# Nanobody mutations against a DUF4326 domain-containing protein

Target, a DUF4326 domain-containing protein: MNEIKVVNKHHKVGLSARHFYIGRPSTLGNPFEITHLVDRDDVIAAYKPWLKRKLQEGDKSVAAELDRIANMVMDNTGEPVYLVCYCAPKPCHGDVIKELILSAIAGSQGA

Starting nanobody (each chain numbered sequentially): EVQLLESGGGEVQPGGSLRLSCAASGFRFQVATMSWYRQAPGKQREWVSVIRVFIPTEYAESVKGRFTISRDNAKNTLYLQMSSLRAEDTAVYYCAKERSYGGGYEPDYWGQGTLVTVKP

In silico complex, binder last:
Amino acid sequence: MNEIKVVNKHHKVGLSARHFYIGRPSTLGNPFEITHLVDRDDVIAAYKPWLKRKLQEGDKSVAAELDRIANMVMDNTGEPVYLVCYCAPKPCHGDVIKELILSAIAGSQGA
Amino acid sequence: EVQLLESGGGEVQPGGSLRLSCAASGFRFQVATMSWYRQAPGKQREWVSVIRVFIPTEYAESVKGRFTISRDNAKNTLYLQMSSLRAEDTAVYYCAKERSYGGGYEPDYWGQGTLVTVKP
Repeated sequence: MNEIKVVNKHHKVGLSARHFYIGRPSTLGNPFEITHLVDRDDVIAAYKPWLKRKLQEGDKSVAAELDRIANMVMDNTGEPVYLVCYCAPKPCHGDVIKELILSAIAGSQGA
Repeated sequence: EVQLLESGGGEVQPGGSLRLSCAASGFRFQVATMSWYRQAPGKQREWVSVIRVFIPTEYAESVKGRFTISRDNAKNTLYLQMSSLRAEDTAVYYCAKERSYGGGYEPDYWGQGTLVTVKP
């Protein structure tokens, strides 16, 4: 199982097949914006149930993007998979995506 | 080479229970969409249930509430827990691997099947 790294778009090279943009606009972008009343922790806390709801509803675009990431995590190349945002190294919704994928790959499902 | 081997079939009385297993190899099981199908004598093979990585499991209406699909990624094994079995559940049960990009209903590999007989 390959490593998942959350990286900042400003800090890195061009796009490769192992780099998945997760900022806005993108399929996995956080729709909740930071404002003077809503901070970083608030938007990350809102993102997790939003992502779970998209999957519960059977959203094909969200599921397909997560499937592409998960398949590269499991391709045994030894090369990391990169989630590209503008937030790293600060906490962001990329950490939620990473946790979800690793949990799904490691766990048993159903019942 | 993809291999799927079903086991756990047998004879059971109405209202009884069985657990079917499917040992899988030759593909990345942890990220695969997996299904159970069945074929009763003289009938077309029909879908029973699907388990996906990120989207909720689904069941054919005829088995909802009685059958439970599950998977153990550490053992590369797919399960079907069947309870409240009825005569109409008598069939050969097949494990299937679904195509990687699909949400199910498009199997590309099958096991050889295991027979479940519900006797009156």

All structures and binding effects here are computed predictions that experiments would have to confirm.

## Val53Thr

What does Val53Thr, in the binder's CDR2 loop, do to the starting design?

Result: Predicted affinity falls, so the start remains the reference. Val53 forms a backbone hydrogen bond to target Gln109, whereas the variant has no reliable pose. Threonine could form the same bond, so that contact does not explain the loss.

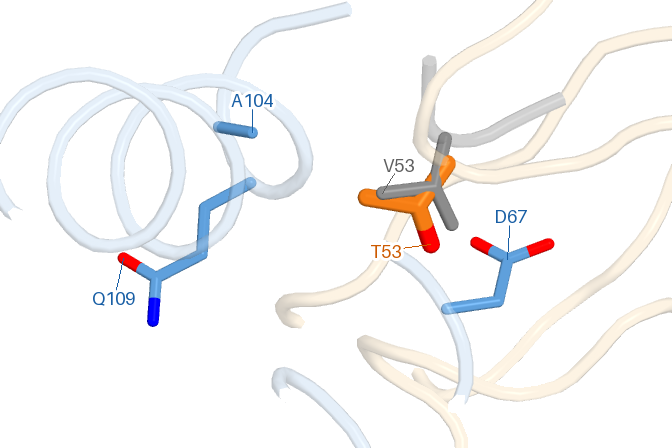
Val53Thr, with the old side chain in gray, the new one in orange, and target Asp67, Ala104 and Gln109 in blue. Only one of the repeated predictions is pictured each time, with dashes for its possible hydrogen bonds; the description keeps to bonds found in a majority of the models.

## Phe54Met

How does the neighbouring mutation Phe54Met fare?

Result: The predicted loss is large. Phe54 sits in a mostly hydrophobic patch of the target's helices, formed by Leu55, Leu66, Asp67, Ala70, Leu100, Ile101 and Ala104. The variant cannot be placed with confidence. Methionine is also hydrophobic, but its flexible chain probably fills this space less well than a flat ring.

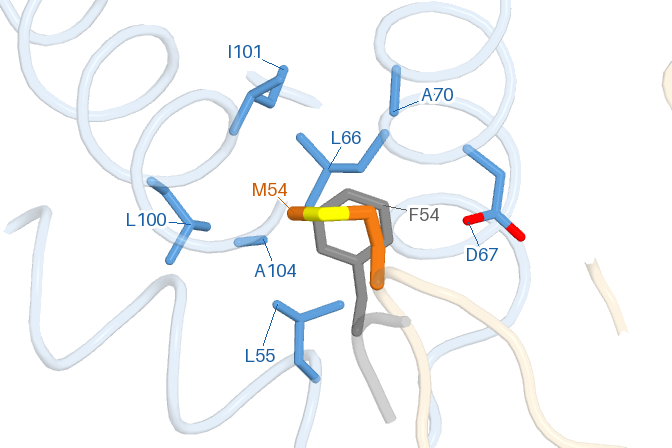
Phe54Met with target Leu55, Leu66, Leu100 and Ile101.

## Val53His

What happens with Val53His, which puts a ring at position 53?

Result: The variant is expected to be a weaker binder. Its pose is uncertain, as is the fate of the backbone bond to target Gln109. Histidine and threonine are both more polar than valine, suggesting a preference for a nonpolar side chain.

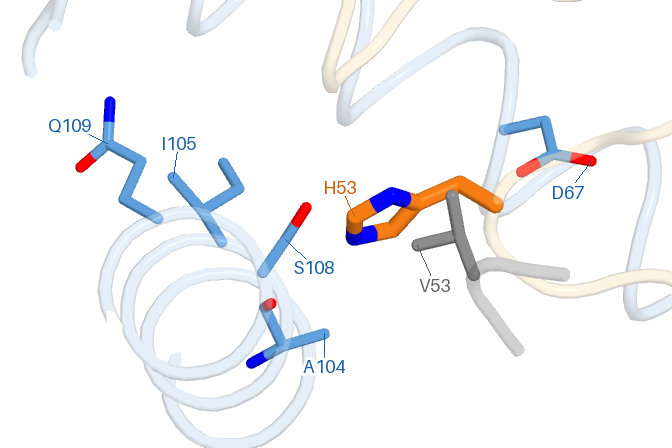
Val53His with target Ala104, Ile105, Ser108 and Gln109.

## Arg28Pro

How does Arg28Pro in CDR1 affect the design?

Result: Predicted affinity rises, and this variant becomes the reference. Arg28 lies against target Met74 and Asp75, while proline keeps only Met74. Binder Val31 gains contact with target Ile105 and binder Tyr101 with target Asn71, although binder Ile51 leaves target Gln109. Proline may stiffen the loop in a shape that suits these helices.

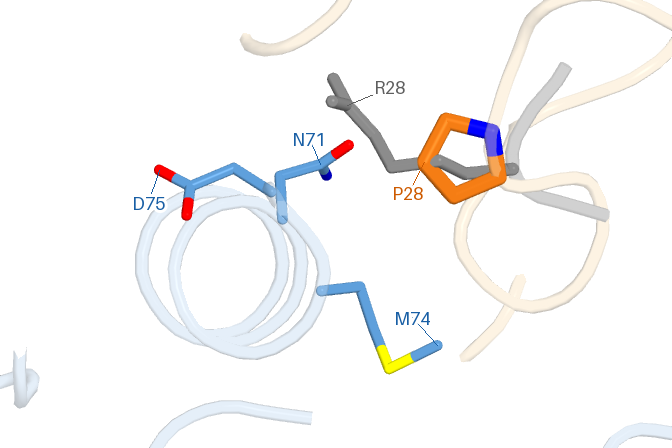
Arg28Pro with target Asn71, Met74 and Asp75.

## Gln30Glu

What follows when Gln30Glu turns a CDR1 amide into an acid?

Result: The modelled interface deteriorates sharply. Gln30 only grazes target Met74 and Ile105, and no dependable pose emerges with glutamate. A charge may be costly beside these hydrophobic residues, though such light contacts hardly explain the size of the loss.

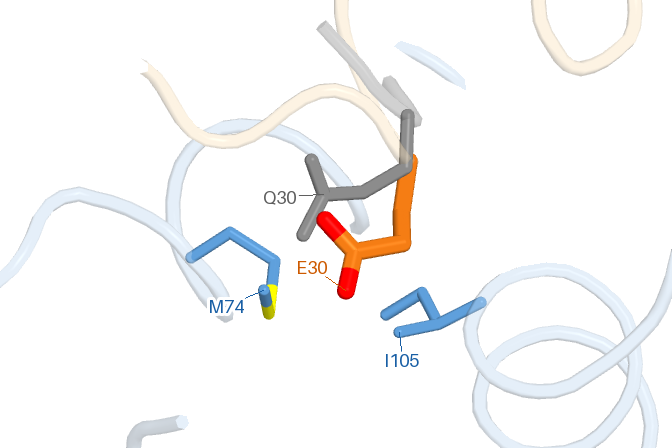
Gln30Glu with target Met74 and Ile105.

## Val31Tyr

Does Val31Tyr, also in CDR1, help or hurt?

Result: By the model, the variant is far less likely to bind. Val31 nestles against target Ala70, Asn71, Met74 and Ile105. Tyrosine leaves the binding mode unresolved, plausibly because it is too large for that space.

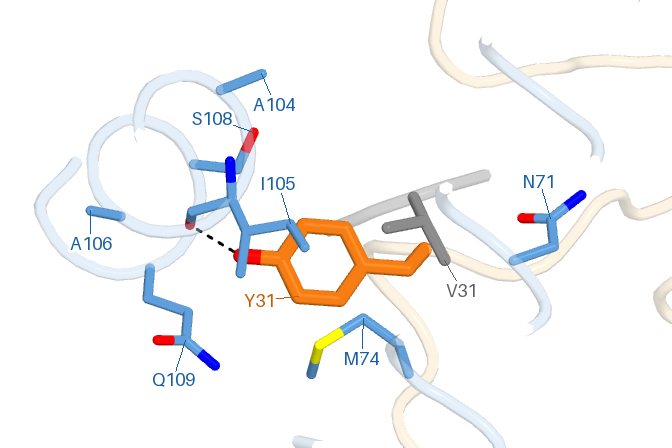
Val31Tyr with target Asn71, Met74 and Ile105.

## Ser100Tyr

What is the effect of Ser100Tyr in CDR3?

Result: Predicted affinity falls steeply. Binder Ser100 just brushes target Asn71, and the variant has no trustworthy placement. There may be too little room for a ring against this helix.

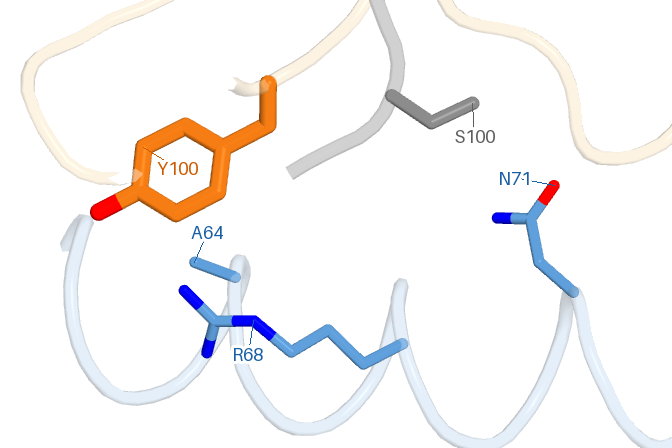
Ser100Tyr laid onto the reference pose, with target Ala64, Arg68 and Asn71.

## Glu58Tyr

How does Glu58Tyr in CDR2 compare with the reference?

Result: It is expected to be a much weaker binder. Glu58 has only marginal contact with target Lys60, yet the pose becomes unreliable with tyrosine. Opposite charges attract without close packing, so the lost negative charge may be responsible.

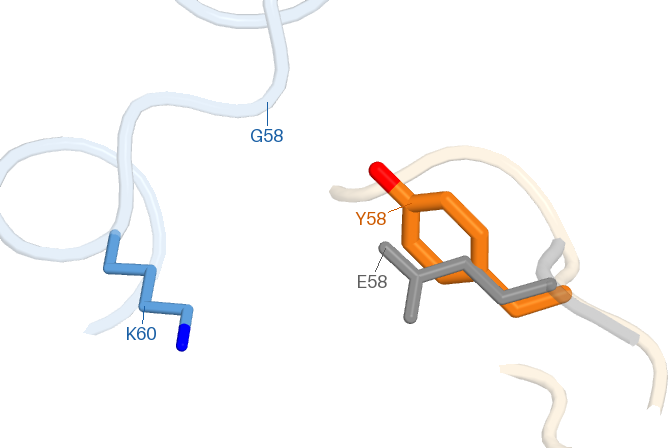
Glu58Tyr with target Gly58 and Lys60.

## Arg52Phe

What does Arg52Phe in CDR2 do?

Result: It brings a large predicted gain, making Arg28Pro/Arg52Phe the reference. Arg52 holds a positive charge near target Lys60, which is also positive. Phenylalanine scarcely contacts that lysine, so relief of repulsion is a likelier cause than packing by the ring. Target Lys60 also gains contact with binder Ile55 and a hydrogen bond with the backbone of binder Gly103.

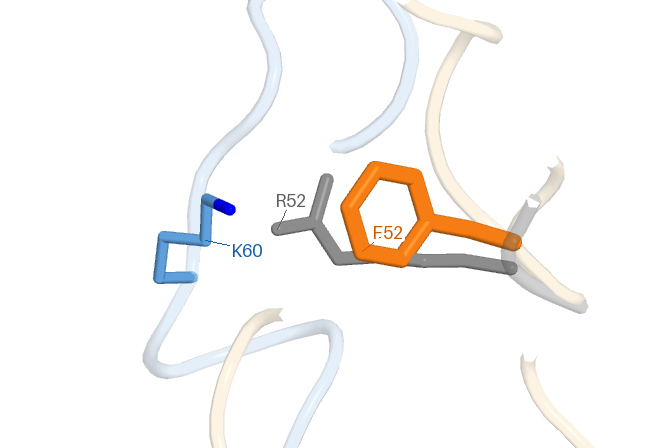
Arg52Phe with target Lys60.

## Pro56Tyr

How does the design respond to Pro56Tyr in CDR2?

Result: The modelled interface deteriorates badly. Pro56 rests against target Gln56, while the variant finds no convincing pose. Tyrosine may crowd the target or release a loop shape that proline holds.

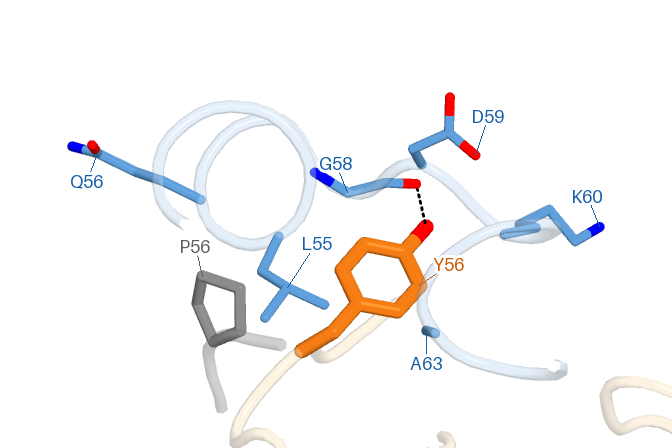
Pro56Tyr with target Leu55, Gln56 and Lys60.

## Val31Trp

What comes of Val31Trp in CDR1?

Result: A large predicted loss follows. Valine's fit against target Ala70, Asn71, Met74 and Ile105 gives way to an uncertain pose. As with tyrosine, excess bulk is the likely cause.

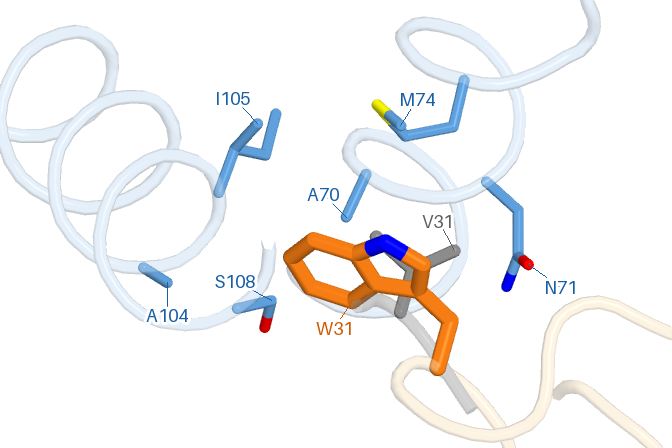
Val31Trp with target Ala70, Asn71, Met74 and Ile105.

## Phe54Leu

How does Phe54Leu, with a branched hydrophobic side chain, perform in CDR2?

Result: Predicted affinity falls sharply, and the variant cannot be positioned reliably. Leucine probably covers too little of the patch that phenylalanine spans, from target Leu55 and Leu66 across to Leu100 and Ile101.

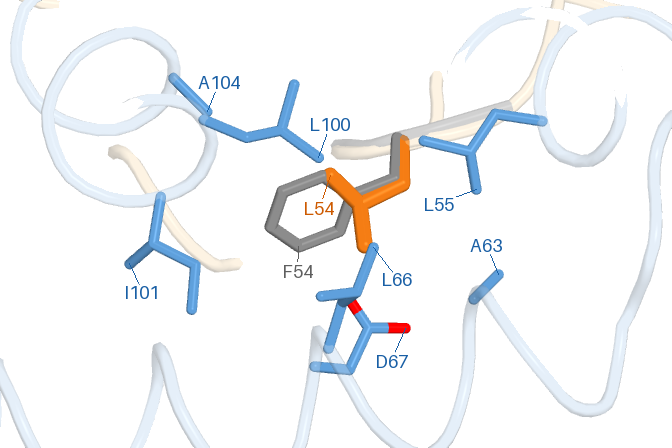
Phe54Leu laid onto the reference pose, with target Leu55, Leu66, Leu100 and Ile101.

## Gln30Asn

What happens when Gln30Asn shortens the CDR1 amide?

Result: The model makes binding far less likely. In this reference Gln30 leans on target Ile105, and asparagine yields no clear pose. Together with Gln30Glu, this suggests that both length and neutrality matter.

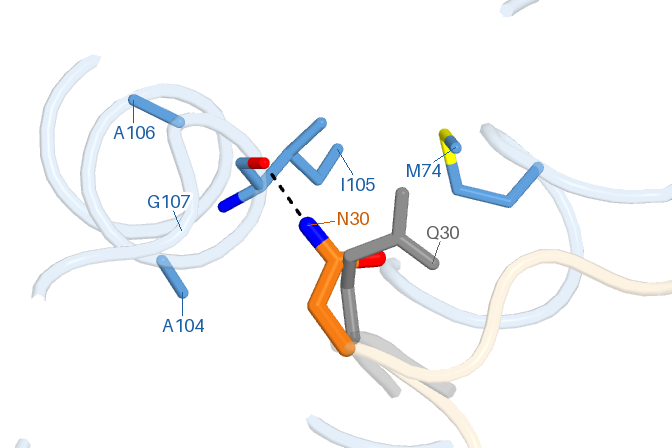
Gln30Asn with target Met74, Ala104 and Ile105.

## Val31Tyr with Arg28Pro/Arg52Phe

How does Val31Tyr fare now that the reference includes Arg52Phe?

Result: The predicted loss is again large. No credible pose replaces valine's packing on target Ala70, Asn71, Met74 and Ile105. The CDR2 change apparently creates no extra room here.

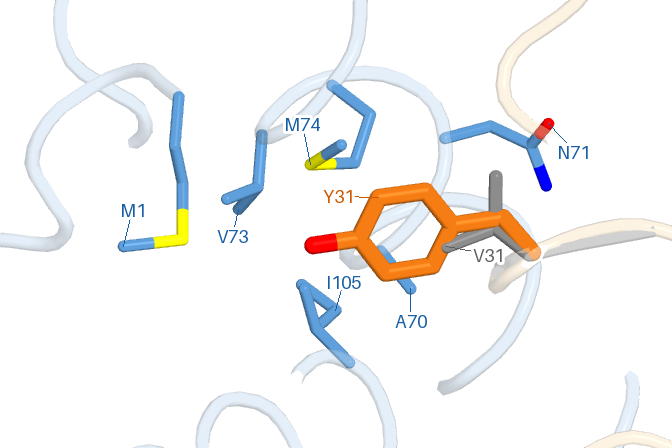
Val31Tyr laid onto the reference pose, with target Ala70, Asn71, Met74 and Ile105.

## Phe54Ile

What does Phe54Ile do in CDR2?

Result: The variant is expected to bind much more weakly. Phenylalanine reaches target Leu55, Leu66, Leu100 and Ile101, whereas isoleucine leaves the pose in doubt. Methionine, leucine and isoleucine all fare poorly, which points to the ring's size and shape beyond hydrophobicity alone.

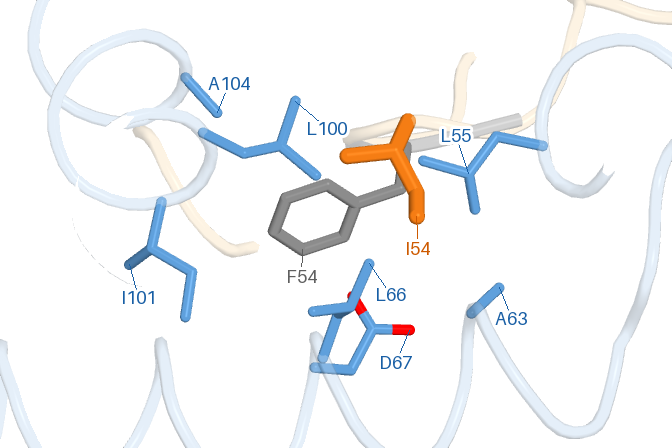
Phe54Ile laid onto the reference pose, with target Leu55, Leu66, Leu100 and Ile101.

## Gly103Asp

What is the effect of Gly103Asp in CDR3?

Result: The modelled interface improves, and the mutation joins the reference. Glycine's backbone bond to target Lys60 is replaced by packing on target Ser61 and a backbone-to-backbone hydrogen bond with it.

The pose shifts too. Binder Glu58 forms a salt bridge with target Lys60, binder Thr33 hydrogen-bonds to target Asp67, and the backbone of binder Val31 bonds to target Asn71. Meanwhile, Val31 leaves target Ile105, and binder Tyr101 leaves target Asp67 and Arg68. The new polar contacts may outweigh this lost packing.

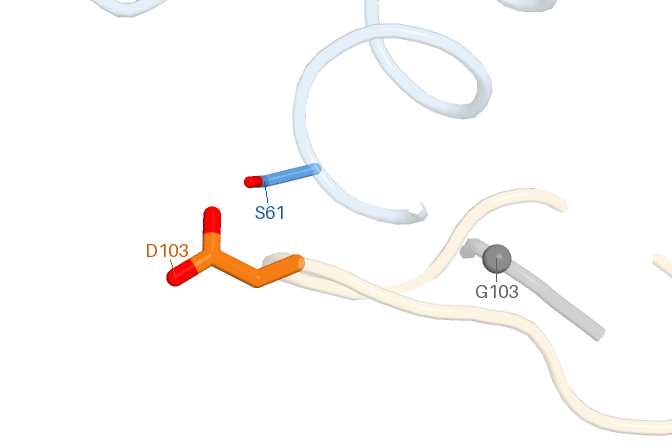
Gly103Asp with target Ser61, the previous binder laid onto the new pose.

## Tyr105Trp

How does exchanging CDR3 aromatics through Tyr105Trp turn out?

Result: Predicted affinity falls greatly. Binder Tyr105 lies along target Lys60, Ala63, Ala64 and Asp67, hydrogen-bonding to Asp67 and the alanine backbones. Tryptophan retains only packing on Asp67, probably because it is bulkier and lacks the hydroxyl. Binder Ser100 also loses target Ala64, while binder Gln30 gains target Ser108.

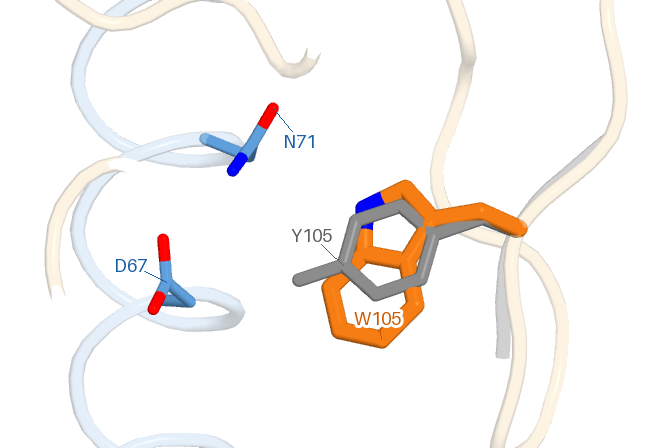
Tyr105Trp with target Asp67 and Asn71, the previous binder laid onto the new pose.

## Arg28Pro/Arg52Phe/Gly103Asp

The best variant carries Arg28Pro/Arg52Phe/Gly103Asp. Its interface is confidently modelled, and it is expected to be a far stronger binder than the start.

Its sequence: EVQLLESGGGEVQPGGSLRLSCAASGFPFQVATMSWYRQAPGKQREWVSVIFVFIPTEYAESVKGRFTISRDNAKNTLYLQMSSLRAEDTAVYYCAKERSYGDGYEPDYWGQGTLVTVKP

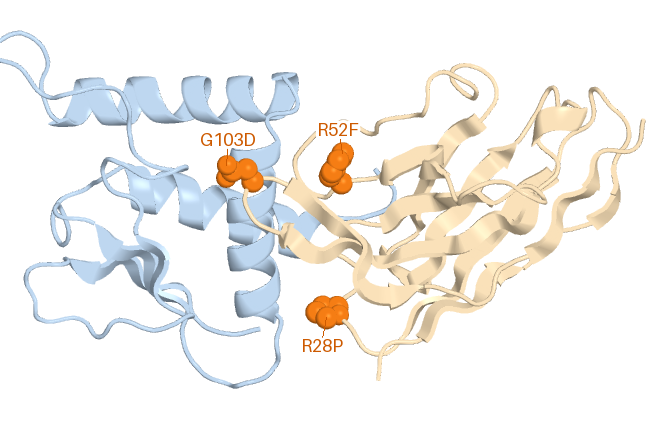
The final complex, with the target in pale blue, the binder in pale orange and the Arg28Pro/Arg52Phe/Gly103Asp side chains as orange spheres.

The predictions favor a binder anchored by Phe54 in the target's hydrophobic helical patch, with Ile55 packing alongside, and by Tyr105 hydrogen-bonding around target Ala63, Ala64 and Asp67. Near target Met74, they favor the compact, nonpolar Pro28 and Val31. Near target Lys60, they favor an uncharged residue at binder position 52 and an acid at 58. Binder Thr33, Ser100, Gly102 and Asp103 add hydrogen bonds along the helix running from target Ser61 to Arg68.

They disfavor positive charge beside target Lys60, aliphatic replacements for binder Phe54, tryptophan at binder position 105, and large aromatics at binder positions 31, 56 and 100. Binder Gln30 and Val53 are also preferred over the alternatives tried, although neither is among the final design's main contacts.